Biochemist: How does a small protein grip a sheet surface where acidic side chains lie among aromatic and aliphatic ones? It has to cover the nonpolar patches without leaving buried charges unpaired. Our target is a peptidase domain protein from Methanomicrobiaceae.

Target sequence: MITCTASAQIIEEKNGYIVRSGYDVEEETGVLSMNSLASSLYSIRQGDINYHSNYVSSGKTLITYDVDWGDSDNDLGLQVVTPDGTYLGYYHDSIDGSTDGRIYLEISNPGDLSSGSWKGRVRGYSVSGTEYYDWEVIAA

Starting minibinder: MILSVKILVRPYRSPDGFYVLKILIFVAERGPDGEVRRYLYRIYFYRRDGKLYLARVEVEAAQ

Co-folded model of the target and the binder:
């Protein structure tokens, strides 16, 4: 039996930032926390760019982006701009080894993340009609 | 009137660094005024000893 273990893989390193996609599927137990910076449903059409901004306080070491539309027929891209002006992406759902209509990123650096405004830009690269995506951002 | 439902089951990493399950339910419905409205239900479970426990339910209307 082949266990499909999705391992987080580094997809970009830039200006000290490490961008990983995918999940480590090893299960752990612990205290559950649901403190999202953002958690909202948005719409997007062909060629649109939706601009998102989330403030990250000092002392955070990891930020995650979860853009989920669940439709392999539409192509959305995500670009992240750090507070210090580093441009990461655009990333597509194919980057995590699956075209299941989801972009999941974990972004860290060797120290604390830059505090301030982290920007996310979701772009409709190929969209039939109107697509809807879940936008969830977590800093830890 | 429910027009469509899309259900997704997603692994989810909590801010505390452990895994849970997130269930997304995208709903399109037509109201009595003929307007189509879009909602997302987010259902989070944590897993312990092979069992799932309901942790959180959220509902969002499209922005």
């Amino acid at each position: 039996m082949i266990t499909c273990t999705a391992s987080a893989q580094i997809i970009e390193e830039k200006n000290g930032y490490i961008v990983r996609s995918g999940y480590d599927v090893e299960e752990e137990t612990g205290v559950l926390s649901m403190n999202s910076l953002a958690s909202s449903l948005y719409s997007i059409r062909q060629g649109d760019i939706n601009y998102h901004s989330n403030y990250v306080s000092s002392g955070k070491t990891l930020i995650t982006y979860d853009v989920d539309w669940g439709d392999s027929d539409n192509d959305l891209g995500l670009q992240v701009v750090t507070p210090d002006g580093t441009y990461l992406g655009y990333y597509h759902d194919s980057i995590d080894g699956s075209t299941d209509g989801r972009i999941y990123l974990e972004i860290s650096n060797p120290g604390d993340l830059s505090s301030g405004s982290w920007k996310g830009r979701v772009r409709g690269y190929s969209v039939s009609g109107t697509e809807y995506y879940d936008w969830e951002v977590i800093a830890a | 009137m429910i027009l469509s439902v899309k259900i997704l089951v997603r692994p989810y990493r909590s801010p505390d660094g452990f895994y849970v399950l997130k269930i997304l339910i995208f709903v399109a419905e037509r109201g009595p005024d003929g307007e189509v409205r879009r909602y997302l239900y987010r259902i989070y479970f944590y897993r312990r000893d092979g069992k799932l426990y309901l942790a959180r339910v959220e509902v969002e209307a499209a922005q």

Structural biologist: The binder meets that surface with four strands and their loops. Every structure and binding effect we discuss is inferred by computation, not observed.

Biochemist: Can you tell me whether R38W, in the binder's third strand, improves or worsens binding?

Structural biologist: Neither; the prediction is neutral. Like arginine, tryptophan lies against the target's Y132 and hydrogen-bonds to it, so the indole seems to add nothing. The starting design stays.

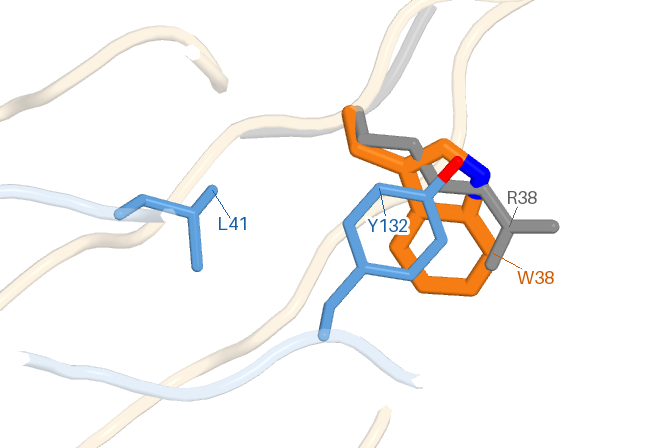
R38W beside target L41 and Y132, with the old side chain gray, the new one orange and target residues blue. Each close-up shows one of several predicted models, with close polar atoms joined by dashes; the description keeps to bonds found in a majority of the models.

Biochemist: Compare A62V, in the binder's tail, with the start. Which binds more tightly?

Structural biologist: The variant, by prediction, so we carry it forward. Valine touches target L41 and Y132 as alanine does, and its extra methyl groups probably fill that nonpolar patch better. Farther off, binder Y12 gains a hydrogen bond to target E136.

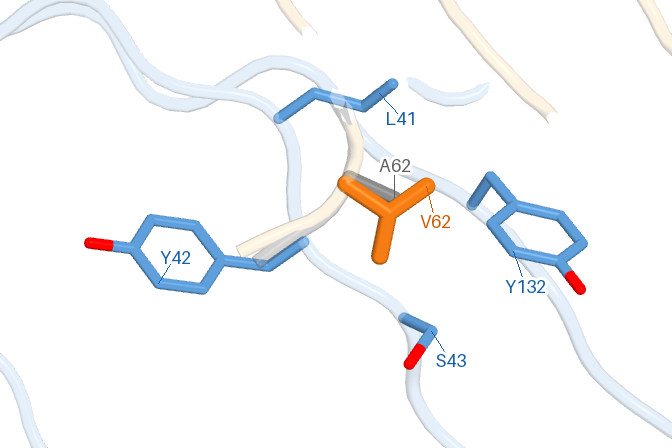
A62V with target L41, Y42, S43 and Y132.

Biochemist: Does V62W weaken or strengthen binding?

Structural biologist: It weakens predicted binding. Tryptophan keeps target L41 and Y132 and also reaches Y42 and S43, but binder E58 loses its hydrogen bond to target S39, and binder Q63 leaves target S40. The large ring may crowd its neighbours out of place. Valine stays.

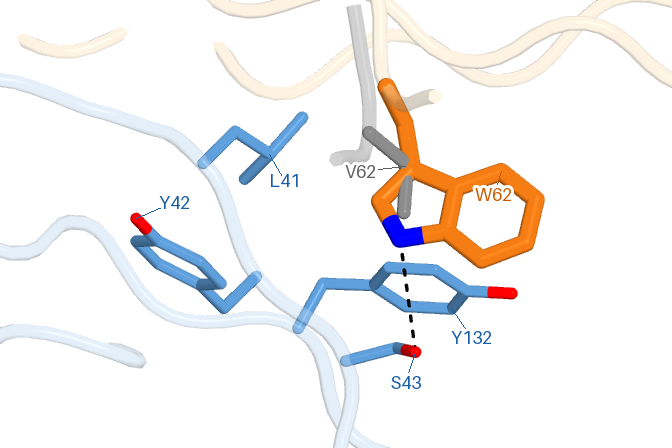
V62W with target L41, Y42, S43 and Y132.

Biochemist: Does F26I, in the second strand, improve or worsen things?

Structural biologist: It greatly worsens predicted binding, so we keep phenylalanine. That ring rests on target L41, Y132 and Y133, whereas the isoleucine variant cannot be placed reliably. I infer that this patch needs a broad, flat side chain.

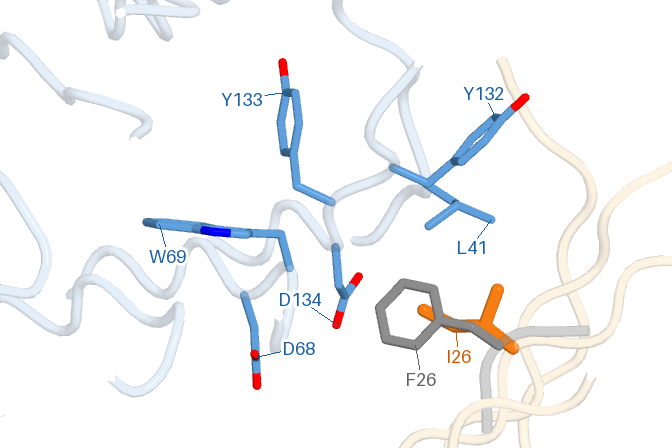
F26I with target residues including L41, Y132 and Y133.

Biochemist: Which binds more tightly, L40R in the third strand or the best design so far?

Structural biologist: L40R is predicted to, and we adopt it. Leucine sits against target L41 and D134 but offers the carboxylate no partner. Arginine preserves both contacts and adds a salt bridge to D134, a plausible source of the gain. Binder R42 also picks up a salt bridge to target E136.

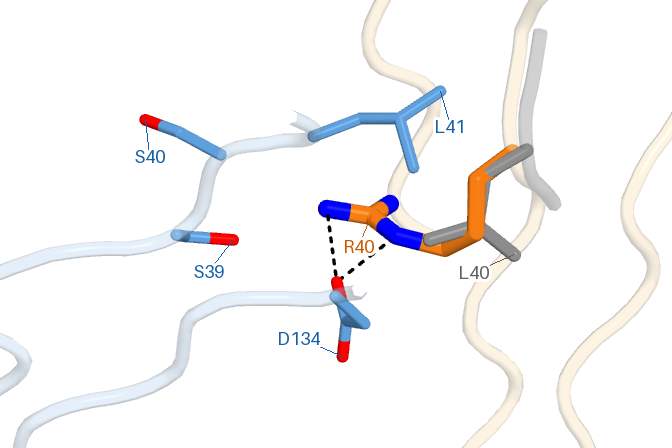
L40R with target S39, S40, L41 and D134.

Biochemist: Does R56E, in the fourth strand, weaken or strengthen binding?

Structural biologist: Neither; computed binding holds steady. Neither side chain makes lasting contact with the target here, which probably explains why reversing the charge matters so little. We retain R56.

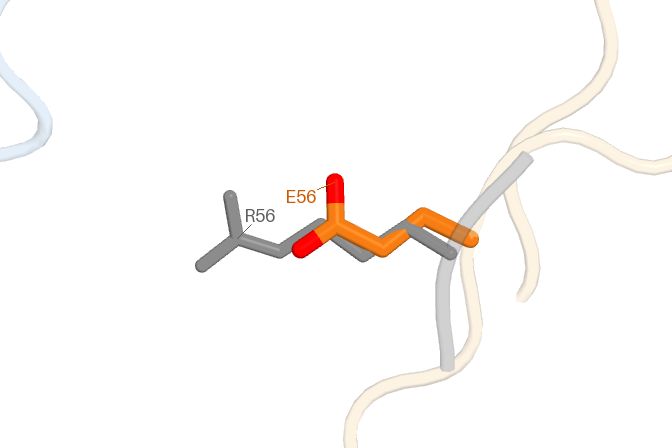
R56E, with no target residue close enough to draw.

Biochemist: Do the loop swaps Y12E and R13L together improve or worsen binding?

Structural biologist: They make the prediction far worse and are dropped. Binder position 12 trades a hydrogen bond to target E136 for a salt bridge to R102. Binder R13 contacts target Y23 and V25 and hydrogen-bonds to the D24 backbone, while leucine only grazes E26. The binder shifts and other loop contacts go too. Neither swap can be blamed separately.

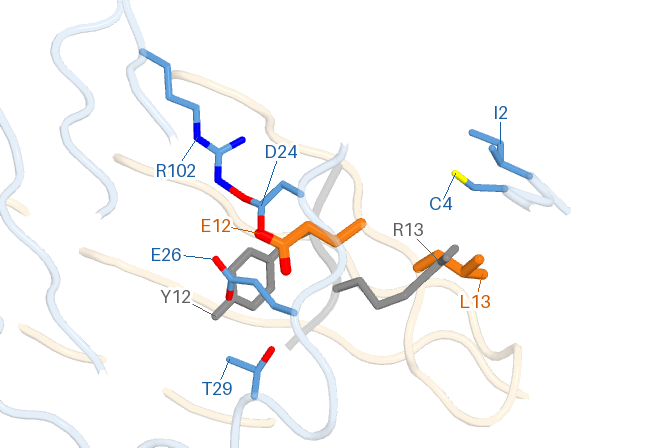
Y12E and R13L, with the old binder laid onto the new pose, near target D24, E26 and R102.

Biochemist: Compare S14A in that loop, plus R38Y, with the best design so far. Which binds more tightly?

Structural biologist: The best design so far, according to the prediction, so it stands. Binder S14 touches target M34, whereas alanine just brushes I138. Tyrosine at binder position 38 still leans on target Y132 but lacks arginine's hydrogen bond. Either loss could matter.

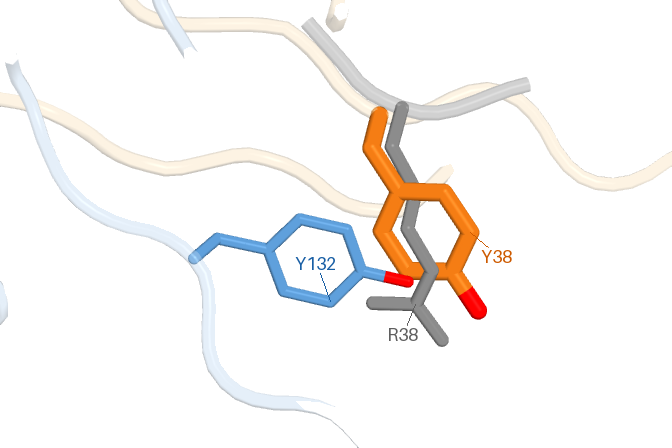
R38Y beside target Y132.

Biochemist: Does K6R in the first strand, with P15L in the loop, weaken or strengthen binding?

Structural biologist: The pair weakens modelled binding, and we keep neither. Arginine retains lysine's links to target E131 and the W69 backbone, adding a salt bridge to D71. But leucine abandons proline's seat on target M34, I138 and A140 for C4, and the pose moves. Proline's ring may hold the loop in shape, though this pair cannot establish that.

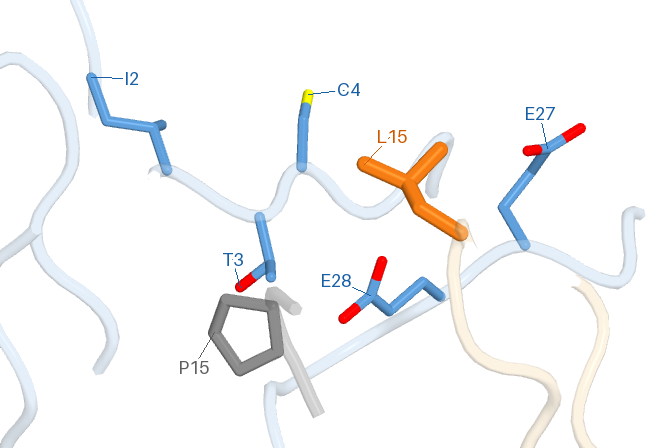
P15L, with the old binder laid onto the new pose, near target I2, T3, C4, E27 and E28.

Biochemist: Does the loop swap D16L, together with R38V, improve or worsen binding?

Structural biologist: It worsens predicted binding sharply, so both are set aside. Binder D16 touches target M34, and leucine extends that to I138 and A140, while binder S14 loses M34. Valine still meets target Y132, but its side chain cannot hydrogen-bond. The wider nonpolar contact apparently doesn't repay the losses.

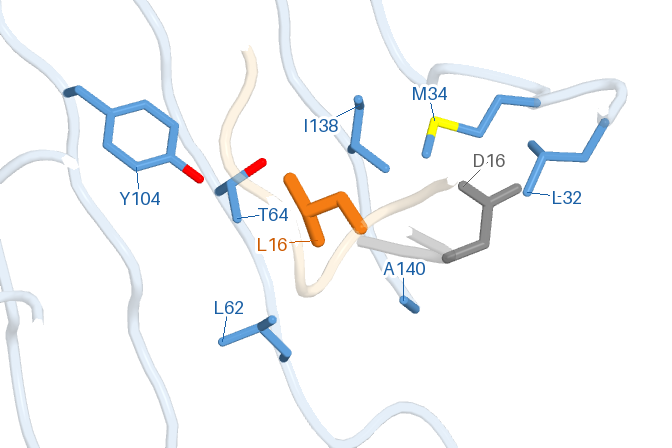
D16L with target residues including M34, Y104, I138 and A140.

Biochemist: And D16L alone against the best design so far?

Structural biologist: The best design so far is expected to bind more tightly, and it stays. Here leucine leaves target M34 for A140, while binder S14 loses M34 and binder P15 loses A140, suggesting a disturbed loop. The setback is smaller than the pair's, so R38V probably does harm of its own there.

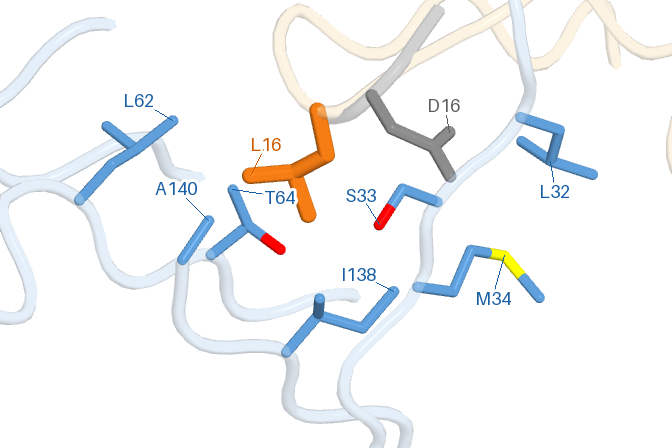
D16L with target residues including L32, S33, M34 and A140.

Biochemist: Does S14W weaken or strengthen binding?

Structural biologist: It weakens it in the prediction, so serine remains. Tryptophan keeps serine's contact with target M34 and adds I138. Those contacts don't explain the decline.

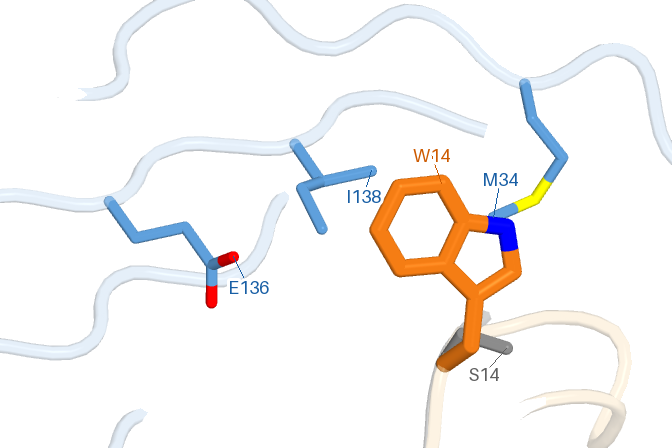
S14W with target M34, E136 and I138.

Biochemist: Can you tell me whether F18R in the loop, with R38H, improves or worsens binding?

Structural biologist: It improves predicted binding, and both swaps go forward. Histidine, a ring with hydrogen-bonding nitrogens, preserves arginine's packing and hydrogen bond with target Y132. At binder position 18, neither phenylalanine nor arginine holds a consistent target contact. The contacts leave the gain unexplained, and neither swap can claim it alone.

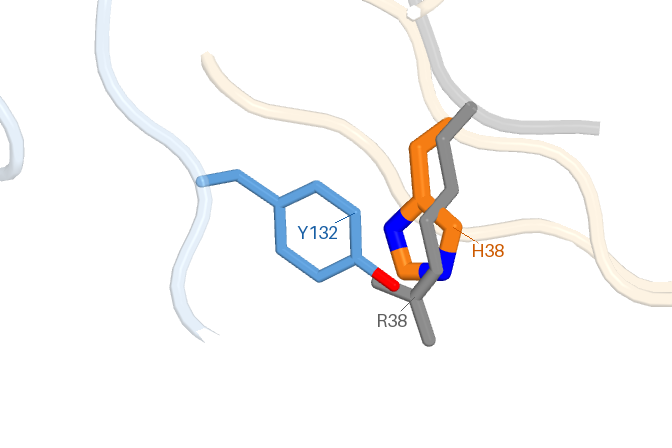
R38H beside target Y132.

Biochemist: Which binds more tightly, that design or its R42E variant in the third strand?

Structural biologist: That design, by a wide predicted margin, so R42 stays. The arginine hydrogen-bonds to target S39, forms a salt bridge with D134 and lies against E136. With glutamate, no dependable binding arrangement emerges. An acid facing those target acids would probably be repelled.

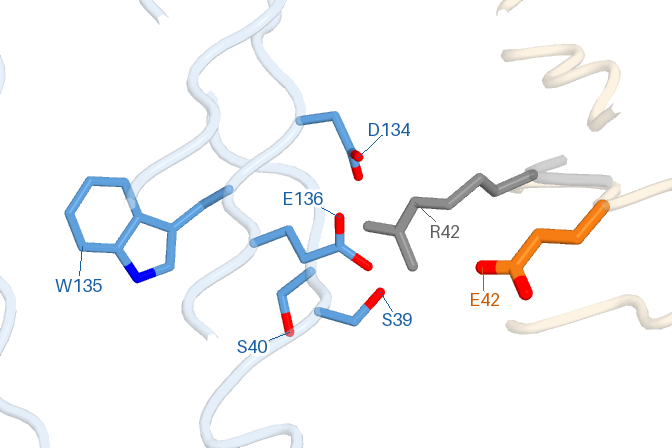
R42E with target S39, S40, D134, W135 and E136.

Biochemist: Back in the tail, does V62M weaken or strengthen binding?

Structural biologist: It weakens computed binding. Valine now touches target L41, Y42, S43 and Y132, and methionine gives up L41. Taken with alanine and tryptophan, this suggests that a compact, branched side chain fits best. We keep valine.

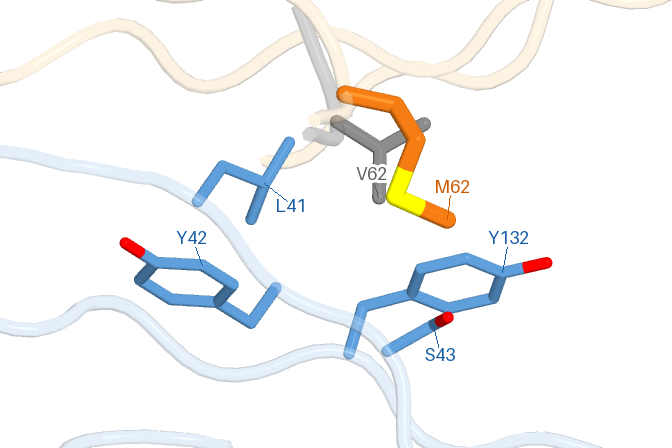
V62M with target L41, Y42, S43 and Y132.

Biochemist: Does A61I, next door in the fourth strand, improve or worsen it?

Structural biologist: Neither; it looks neutral in the model. Both residues only skim target L41, so the added bulk seems to find little to cover. Alanine stays.

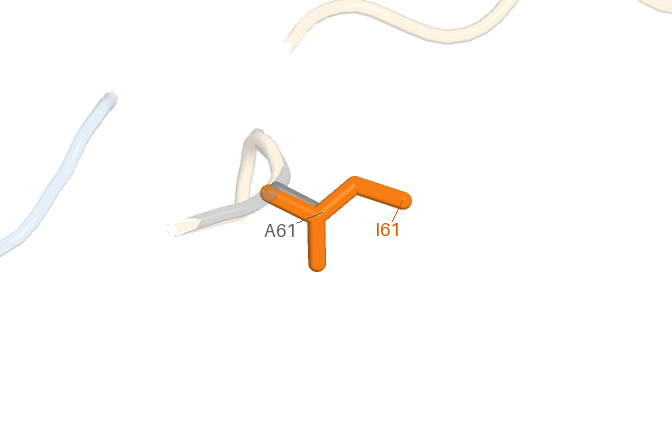
A61I, with no target residue close enough to draw.

Biochemist: Compare L8Y, in the first strand, with the best design so far. Which binds more tightly?

Structural biologist: Neither; their predicted binding looks equivalent, and we retain leucine. Both residues rest on target G70. Binder K6 loses its links to target W69 and E131, but binder R13 gains target Y23, and binder F26 exchanges target Y133 for W69. Those changes may cancel out.

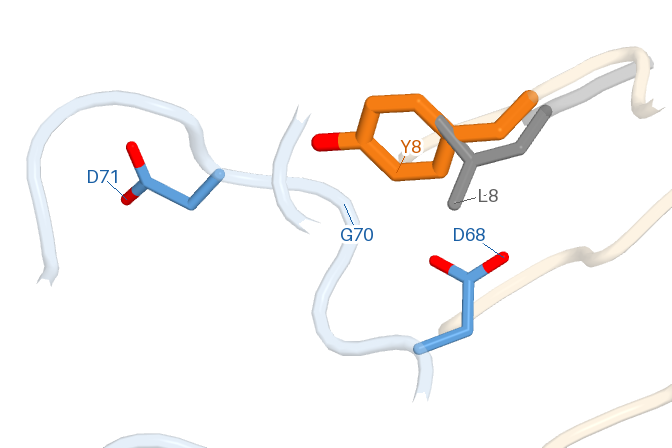
L8Y with target D68, G70 and D71.

Biochemist: Does P15E, in the loop, weaken or strengthen binding?

Structural biologist: It greatly weakens predicted binding, so proline stays. Proline covers target M34 and I138, whereas glutamate meets A140. Binder Y12 also loses target E136, and binder D16 loses target M34. A flexible, charged residue probably suits neither that nonpolar patch nor the loop's shape.

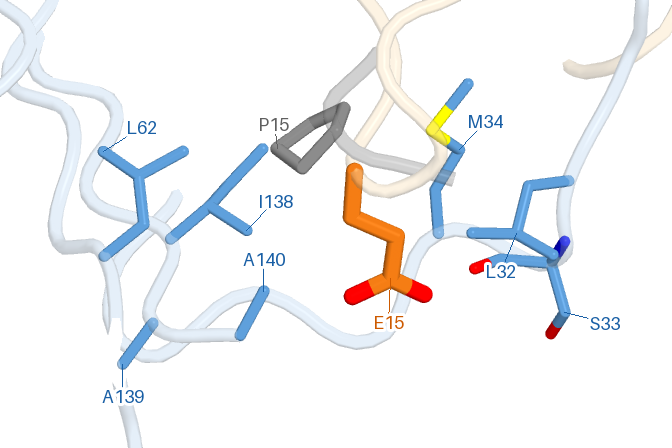
P15E with target residues including M34, I138 and A140.

Biochemist: Which design comes out best overall?

Structural biologist: The one carrying F18R, R38H, L40R and A62V. It is predicted to bind far better than the start, with a confidently modelled interface.

Final sequence: MILSVKILVRPYRSPDGRYVLKILIFVAERGPDGEVRHYRYRIYFYRRDGKLYLARVEVEAVQ

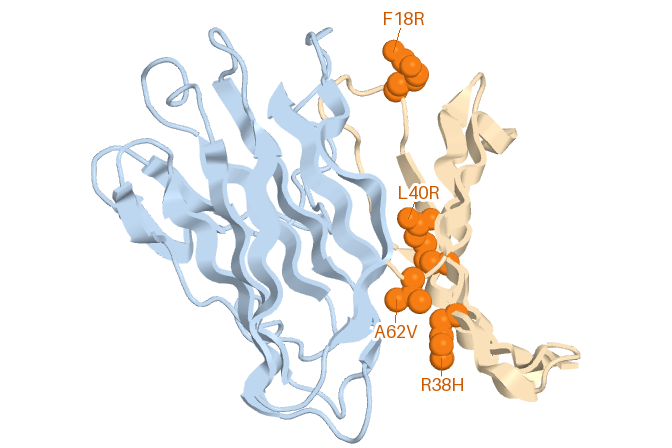
The final complex, with the target pale blue, the binder pale orange and side chains that differ from the start as orange spheres.

Biochemist: So what does this target want from a binder?

Structural biologist: The predictions favor positive charge over its acidic strands, with binder R40 and R42 pairing with target D134. Binder K6, R10 and K22 also form salt bridges, though no variant isolates their value. Around target L41 and Y132, they favor an aromatic ring at binder position 26, a compact valine at 62 and, more tentatively, a side chain at 38 that hydrogen-bonds to Y132. In the binder's loop, they favor P15 on target M34 and I138, flanked by the small polar S14 and D16, with Y12 and R13 retained.

They argue against glutamate at binder positions 15 and 42, isoleucine at 26, long or bulky residues at 62, and larger hydrophobic ones at 14 and 16. The swaps at 8, 56 and 61 change little. Touching more of the target is not enough: the predictions favor side chains that match the local chemistry and leave their neighbours' key contacts in place.